Q: The target is a YbjN domain-containing protein from Paracoccaceae, with this sequence: MPAGHTAAETLDAGDPGVVAAVMQGNGYRAELAYEADGQAYIGSATQGLNFEVDFYFCTGGRDCKLMAFLASFTLDEDVPVAMADTWNQEHIFGRAFLGQEPDRIYIDHVVLTEGGLTRENLAYVLSSWNNVIVEFADAIGYR

The starting minibinder is: MEEVLEFILEMVSDMDDYRKRSFEDMVMEMAELAGNPTDDELIEKGYKLAKKWGYKLKENLADYL

Computed backbone of the complex, before any changes:
């Protein structure tokens, strides 16, 4: 085990660069991009579906308290409110919601990063997200 | 807390009651997860959350950072 990483090799998951490196090591494209205020976020995709990882409540762009996986889909027709509600009643991973654009639906998953995550835990989160985003795209008729 | 929520709602375009309640609830949950943000921090994050969640911002907010 590396020196200074004794208990389950905890990662600084509040650092966008650390998270991006873990994603790359798990075979994901993970490109750092920057918000207008300079805060980093990650652009990525899996199985032809684009998503991002956003970081919130940070100090100096790091030590972020949480991160959110986020994807959105534009459908051929207006999205009924029931579509998001049905998904949420049937799933415990991946929260569906609507914005103001009538033909767009969102899915996200928030991870608390305070205290760090193990590399294995983050890899499991990534695997779970990979599965749910595909299931979601199928459920809403995007594919 | 209530006054901050009203200010954040003024930052986004008019929306129906369903979306308004959803936005308020989501912002409040993010604030709770983050601990005790100041009123200014909550307003700033509400602006960014609105953009990420597909809520249309009023044009006078283009200068907000």
């Amino acid at each position: 085990m590396p020196a200074g990483h004794t208990a389950a090799e905890t990662l600084d998951a509040g650092d966008p660069g650390v998270v991006a490196a873990v994603m790359q090591g798990n075979g994901y494209r993970a490109e750092l991009a920057y918000e207008a205020d300079g805060q980093a976020y990650i652009g990525s995709a899996t199985q032809g579906l684009n998503f991002e990882v956003d970081f919130y409540f940070c100090t100096g762009g790091r030590d972020c308290k949480l991160m959110a996986f986020l994807a959105s889909f534009t459908l051929d027709e207006d999205v009924p409110v029931a579509m998001a509600d049905t998904w949420n009643q049937e799933h415990i991973f991946g929260r569906a919601f609507l914005g103001q654009e009538p033909d767009r639906i969102y899915i996200d998953h928030v991870v608390l990063t305070e205290g760090g995550l193990t590399r294995e835990n983050l890899a499991y989160v990534l695997s779970s997200w990979n599965n749910v985003i595909v299931e979601f795209a199928d459920a809403i008729g995007y594919r | 807390m209530e006054e901050v929520l009203e200010f954040i709602l003024e930052m986004v375009s008019d929306m129906d009651d369903y979306r308004k309640r959803s936005f308020e609830d989501m912002v409040m949950e993010m604030a709770e997860l983050a601990g005790n943000p100041t009123d200014d921090e909550l307003i700033e994050k509400g602006y960014k959350l609105a953009k990420k969640w597909g809520y249309k911002l009023k044009e006078n907010l283009a200068d907000y950072l």

A: All structures and effects here are computed rather than measured, each effect reflecting how a structure prediction model rates the interface.

Q: What does M to R at binder position 26 do?

A: Predicted binding is about the same, so the starting design remains the running best. In the binder's second helix, M26 rests against target R95 and F97. Arginine keeps the F97 contact and forms a salt bridge with target D108, but brings its positive charge near R95. Attraction and repulsion may cancel.

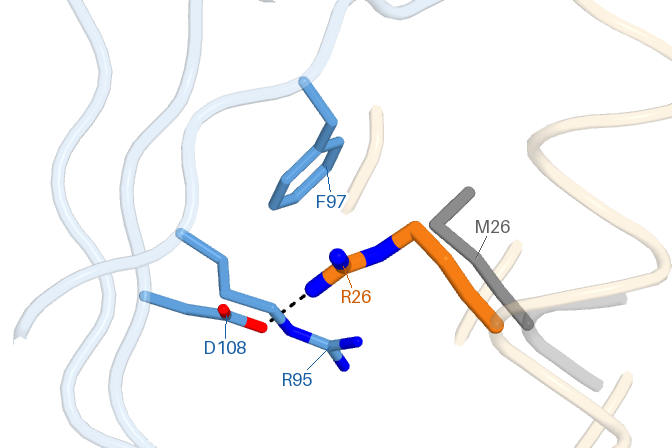
M to R at position 26 beside target R95, F97 and D108, with the old side chain gray, the new one orange and target residues blue. Dashes in these pictures mark polar contacts in a single prediction; a bond that most other predictions lack is treated as absent in the text.

Q: Suppose that mutation comes with Y to H at position 18 and K to R at position 48?

A: This mutant is a poorer predicted binder. Originally, binder Y18 touches target V81, and binder K48, in the third helix, pairs with target D37. The mutant cannot be placed reliably, so its contacts are unknown and no single mutation can be blamed.

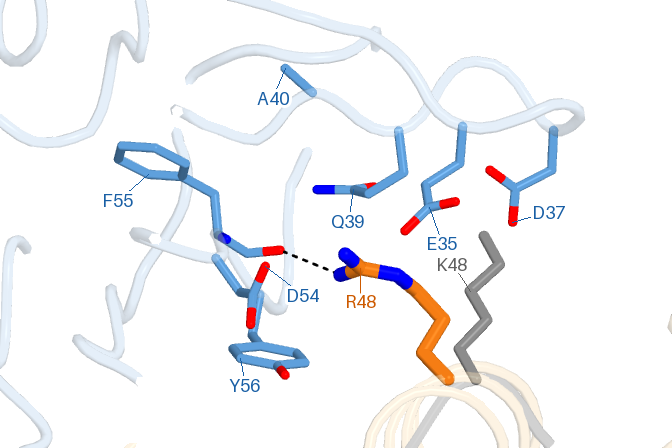
K to R at position 48, with target residues including D37, Q39 and Y56.

Q: How about Y to N at position 18, E to D at position 44 and K to R at position 52?

A: Together they make a poorer predicted binder. In the running best, E44 lies near the like-charged target D37, while K52 bridges to target E35, E52 and D54. Both replacements preserve charge, but the mutant's placement is too uncertain to show what suffers.

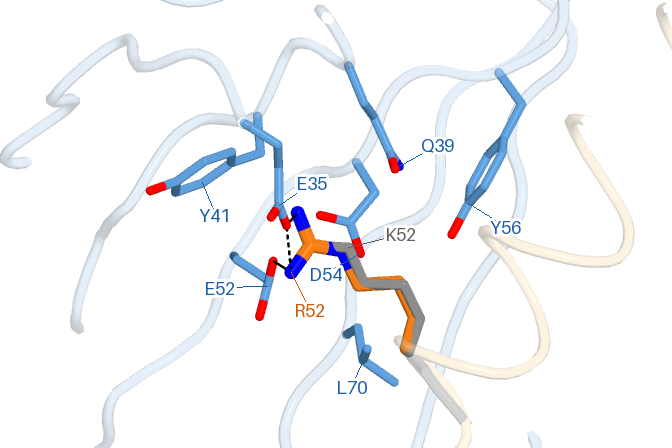
K to R at position 52, with target residues including E35, E52 and D54.

Q: And Y to H at position 18 alone?

A: It is also a poorer predicted binder, with no dependable docking. Histidine is smaller and more polar than tyrosine, so it may cover the nonpolar target V81 less well. This mutation could be enough to account for the earlier triple mutant containing it.

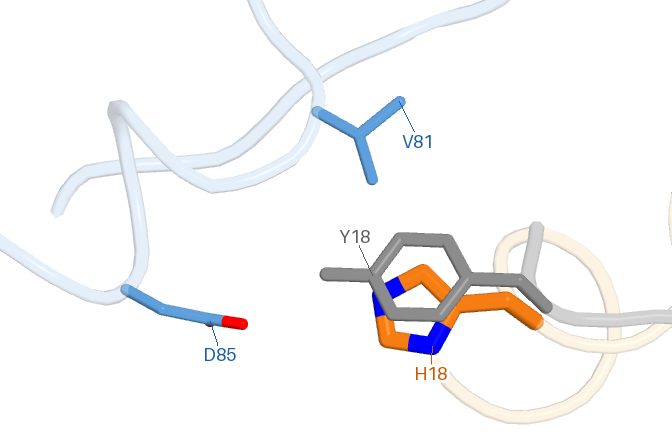
Y to H at position 18, near target V81 and D85.

Q: What about Y to R at position 18, A to S at position 34 and K to Q at position 52?

A: The result is a far poorer predicted binder. Binder A34 normally touches target F57 and hydrogen-bonds through its backbone to target K65. The mutant has no trustworthy pose. Losing both the ring at 18 and the charge at 52 is a plausible cause, though the three effects cannot be separated.

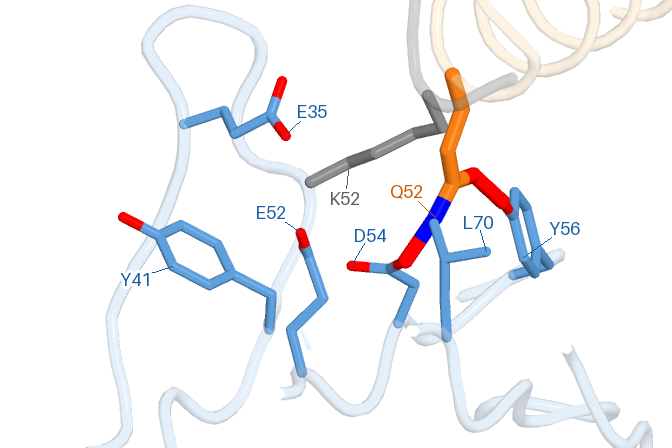
K to Q at position 52, with target residues including E35, E52 and D54.

Q: Does D to E at position 39 matter?

A: The prediction is essentially unchanged, and the starting design stays. Neither acid at this third-helix position makes lasting contact with the target.

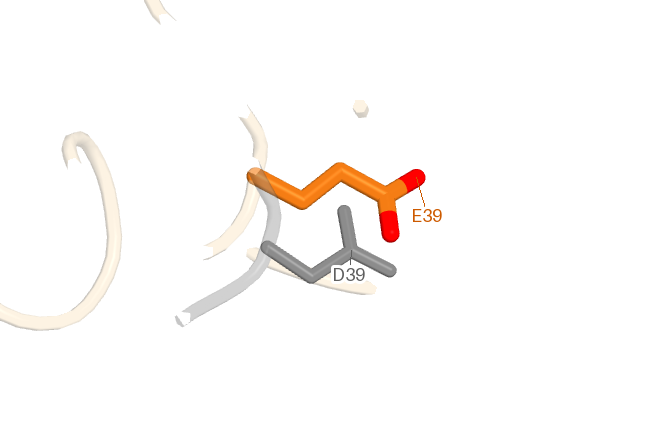
D to E at position 39, with no target residue close enough to draw.

Q: What happens with K to L at position 45?

A: This is a far better predicted binder and becomes the running best. In the third helix, lysine touches target F57, whereas leucine packs against both Y56 and F57. A branched, uncharged side chain probably suits these aromatic rings better. Binder E41 also reaches F57, and the backbone of binder W53 gains hydrogen bonds to target Q100 and Y106, although a few contacts elsewhere disappear.

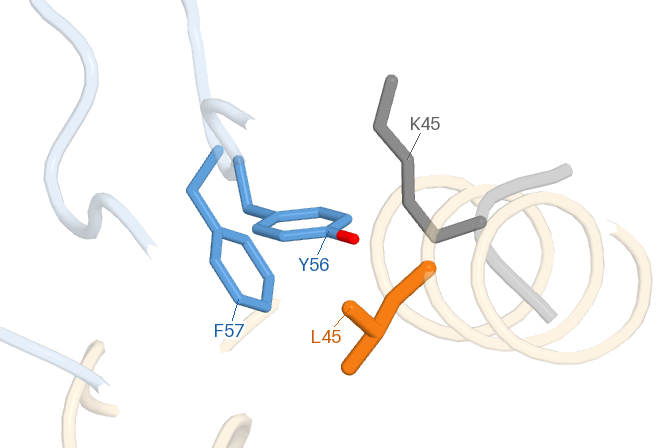
K to L at position 45, beside target Y56 and F57.

Q: With L45 in place, what does K to N at position 52 do?

A: It gives a poorer predicted binder. Asparagine hydrogen-bonds to target D54 and Y56 and still touches L70, but the salt bridges from this position to target E35, E52 and D54 vanish. A short neutral amide seems a weak substitute for a positive charge in that acidic cluster, even with binder K51 picking up E35.

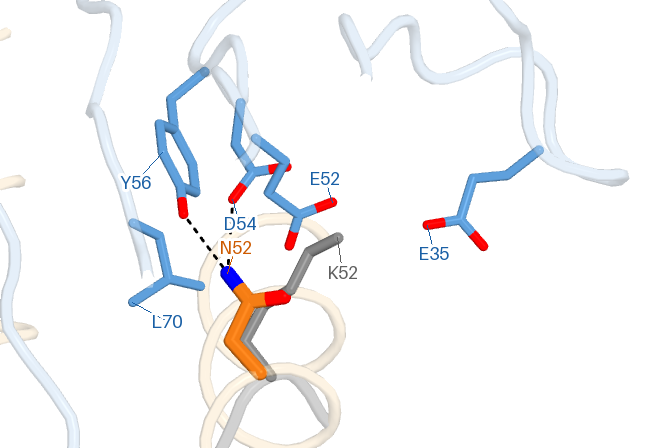
K to N at position 52, among target E35, E52, D54, Y56 and L70.

Q: Next, Y to N at position 18, R to P at position 19 and M to A at position 26?

A: The mutant is a poorer predicted binder. In the running best, Y18 lies against target V81, D85 and L98 and hydrogen-bonds to D85, while N18 holds no steady contact. Binder R19 touches target L98 and bonds to the G99 backbone, but proline only grazes them and may disturb the helix. Alanine at 26 loses target F97 and scarcely reaches R95. Any of these losses could contribute.

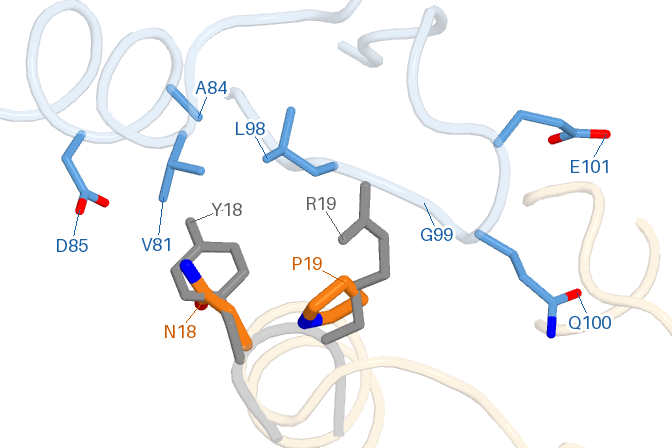
Y to N at position 18 and R to P at position 19, with target residues including V81, D85, L98 and G99.

Q: How does W to R at position 53 fare?

A: It yields a better predicted binder and is carried forward. At the end of the third helix, tryptophan lies against target F97 and G99, with backbone bonds to Q100 and Y106. Arginine gives up those bonds but keeps F97, reaches L70 and forms a salt bridge with target D108. Its long stem and charged tip apparently suit this mixed surface, despite target R95 nearby. The backbones of binder S13 and D14 also gain bonds to Q100.

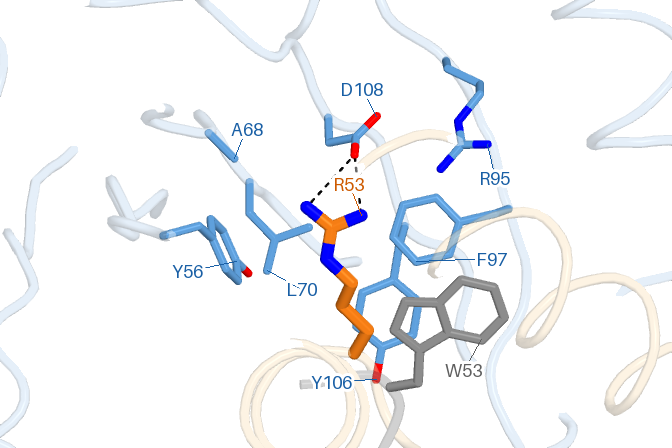
W to R at position 53, with target residues including L70, R95, F97 and D108.

Q: And V to H at position 12?

A: It is neither a better nor a poorer predicted binder, so V12 stays. In this binder loop, valine only brushes target Q100. Histidine makes fuller contact, but the bonds from binder S13 and D14 to Q100 are lost, perhaps an even trade.

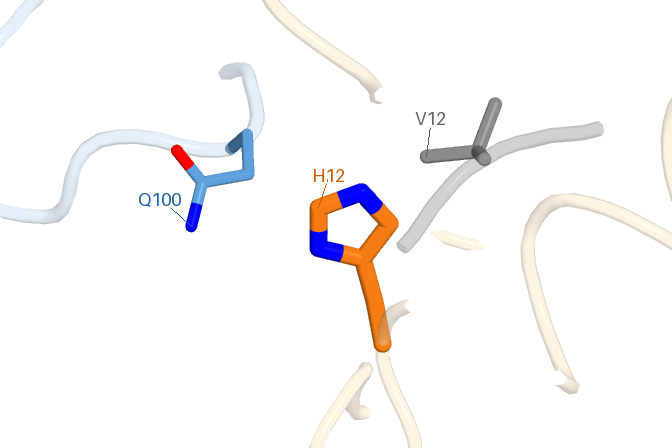
V to H at position 12 near target Q100, with the old binder laid onto the new pose.

Q: What comes of V to I at position 4, M to F at position 30 and K to Y at position 48?

A: They produce a better predicted binder, and all three enter the running best. Position 4, in the first helix, has no steady target contact either way. In the second helix, F30 keeps methionine's contacts with target Y56 and L66 and adds A68 and V110, suggesting that the ring fills this nonpolar patch more fully. Y48, like the lysine, touches target Q39 and Y56, but it also packs against D37 and hydrogen-bonds to that residue's backbone instead of F55's. The gain belongs to the combination.

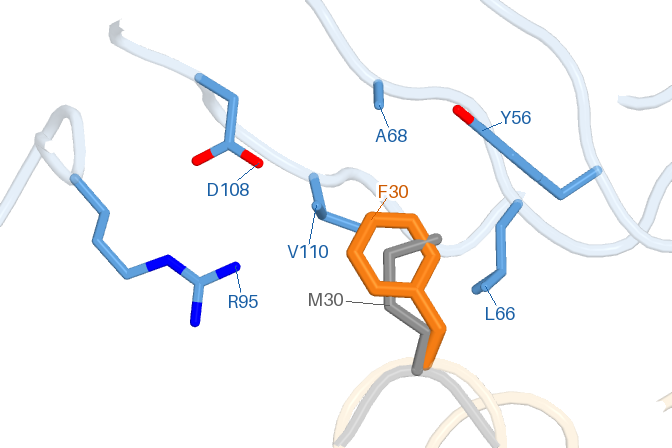
M to F at position 30, with target residues including Y56, L66, A68 and V110.

Q: What about R to L at position 19?

A: Predicted binding holds level, and R19 is retained. Arginine touches target L98 and bonds to the G99 backbone, whereas leucine lies against G99 and Q100. Binder Y55 loses its contacts with L98 and G99. The new packing may make up for what is lost.

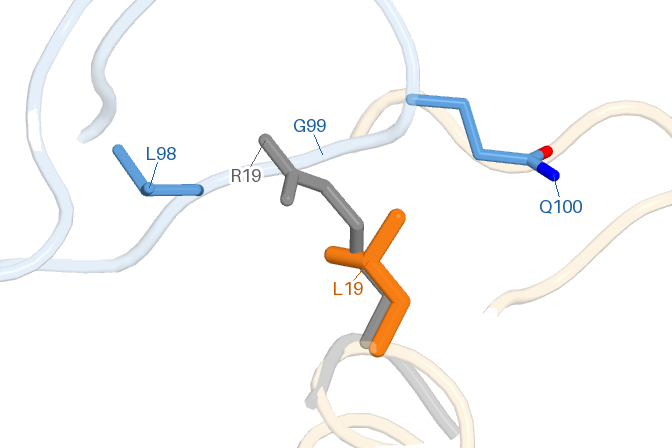
R to L at position 19, beside target L98, G99 and Q100.

Q: What if position 53 goes from R to S?

A: That makes a poorer predicted binder. Serine's backbone bonds to target Q100 and Y106, but the packing on L70 and F97 and the D108 salt bridge are gone, presumably because it is short and uncharged. Binder E29 also loses its salt bridge with target R95.

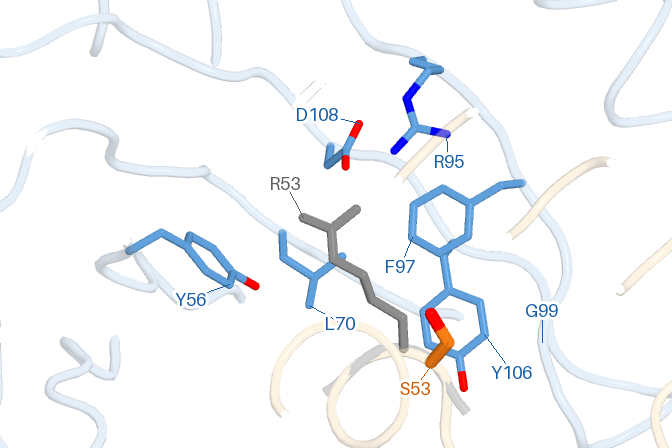
R to S at position 53, with target residues including L70, F97, Y106 and D108.

Q: And G to L at position 54?

A: A far poorer predicted binder results. Just past the third helix, G54 bonds through its backbone to target Q100 and Y106. Leucine keeps the Q100 bond and touches target G99, but loses Y106. Glycine can adopt backbone angles that other residues resist, so leucine may strain or crowd this loop.

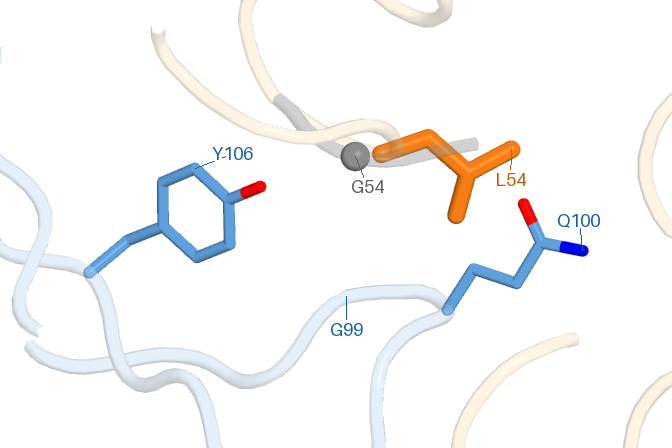
G to L at position 54, near target G99, Q100 and Y106.

Q: How does R to H at position 53 compare?

A: It is a poorer predicted binder than the running best. Histidine keeps target F97 and makes backbone bonds to Q100 and Y106, but misses L70 and D108. Tryptophan, serine and histidine all lack the D108 salt bridge, which suggests that arginine's reach and charge are what count here.

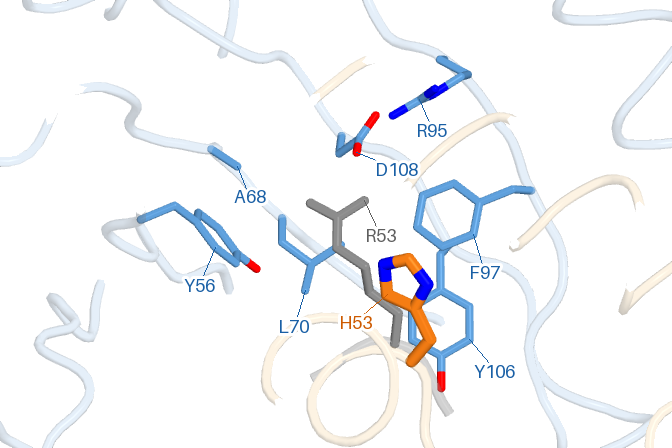
R to H at position 53, with target residues including L70, F97, Y106 and D108.

Q: What does M to H at position 15 do?

A: This mutant is a far poorer predicted binder. Methionine in this loop hardly meets target Q100, while histidine packs against it. Binder S13 and D14 lose their bonds to Q100, and binder Y47 loses target D37. The same Q100 bonds disappear at no net cost with histidine at 12, so the contacts do not readily explain so large a drop.

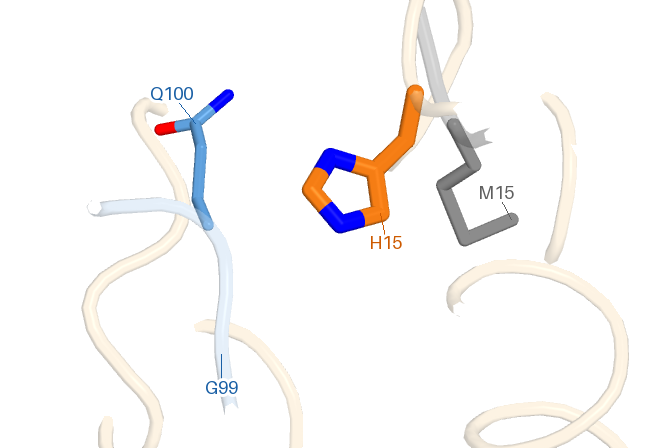
M to H at position 15, near target G99 and Q100.

Q: Which design is best overall?

A: It carries V to I at position 4, M to F at 30, K to L at 45, K to Y at 48 and W to R at 53. It is a far better predicted binder than the start, with a confidently modelled interface. Its sequence is: MEEILEFILEMVSDMDDYRKRSFEDMVMEFAELAGNPTDDELIELGYYLAKKRGYKLKENLADYL

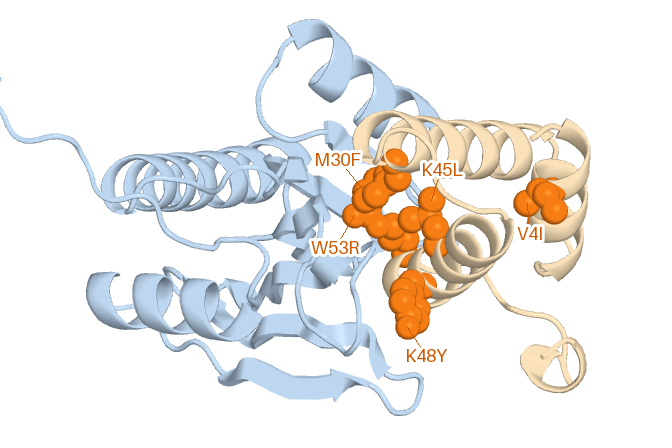
The final complex, with the target pale blue, the binder pale orange and side chains that differ from the start as orange spheres.

Q: What does this target want from a binder?

A: The predictions favor nonpolar packing around target Y56 and F57, most clearly from leucine at binder position 45. Phenylalanine at 30 and tyrosine at 48 extend that packing, though their support comes only from a combined mutant. The target's acids favor long, positive side chains, with binder K52 meeting E35, E52 and D54, and binder R53 reaching D108 while lying against F97. Tyrosine is favored at 18, against target V81 and L98, as is glycine at 54, whose backbone bonds to target Q100 and Y106.

The predictions argue against histidine at 15 or 18, shorter neutral side chains at 52 or 53, and leucine at 54. The single mutations at 12, 19, 26 and 39 make little difference, and a new contact alone is no assurance of stronger predicted binding.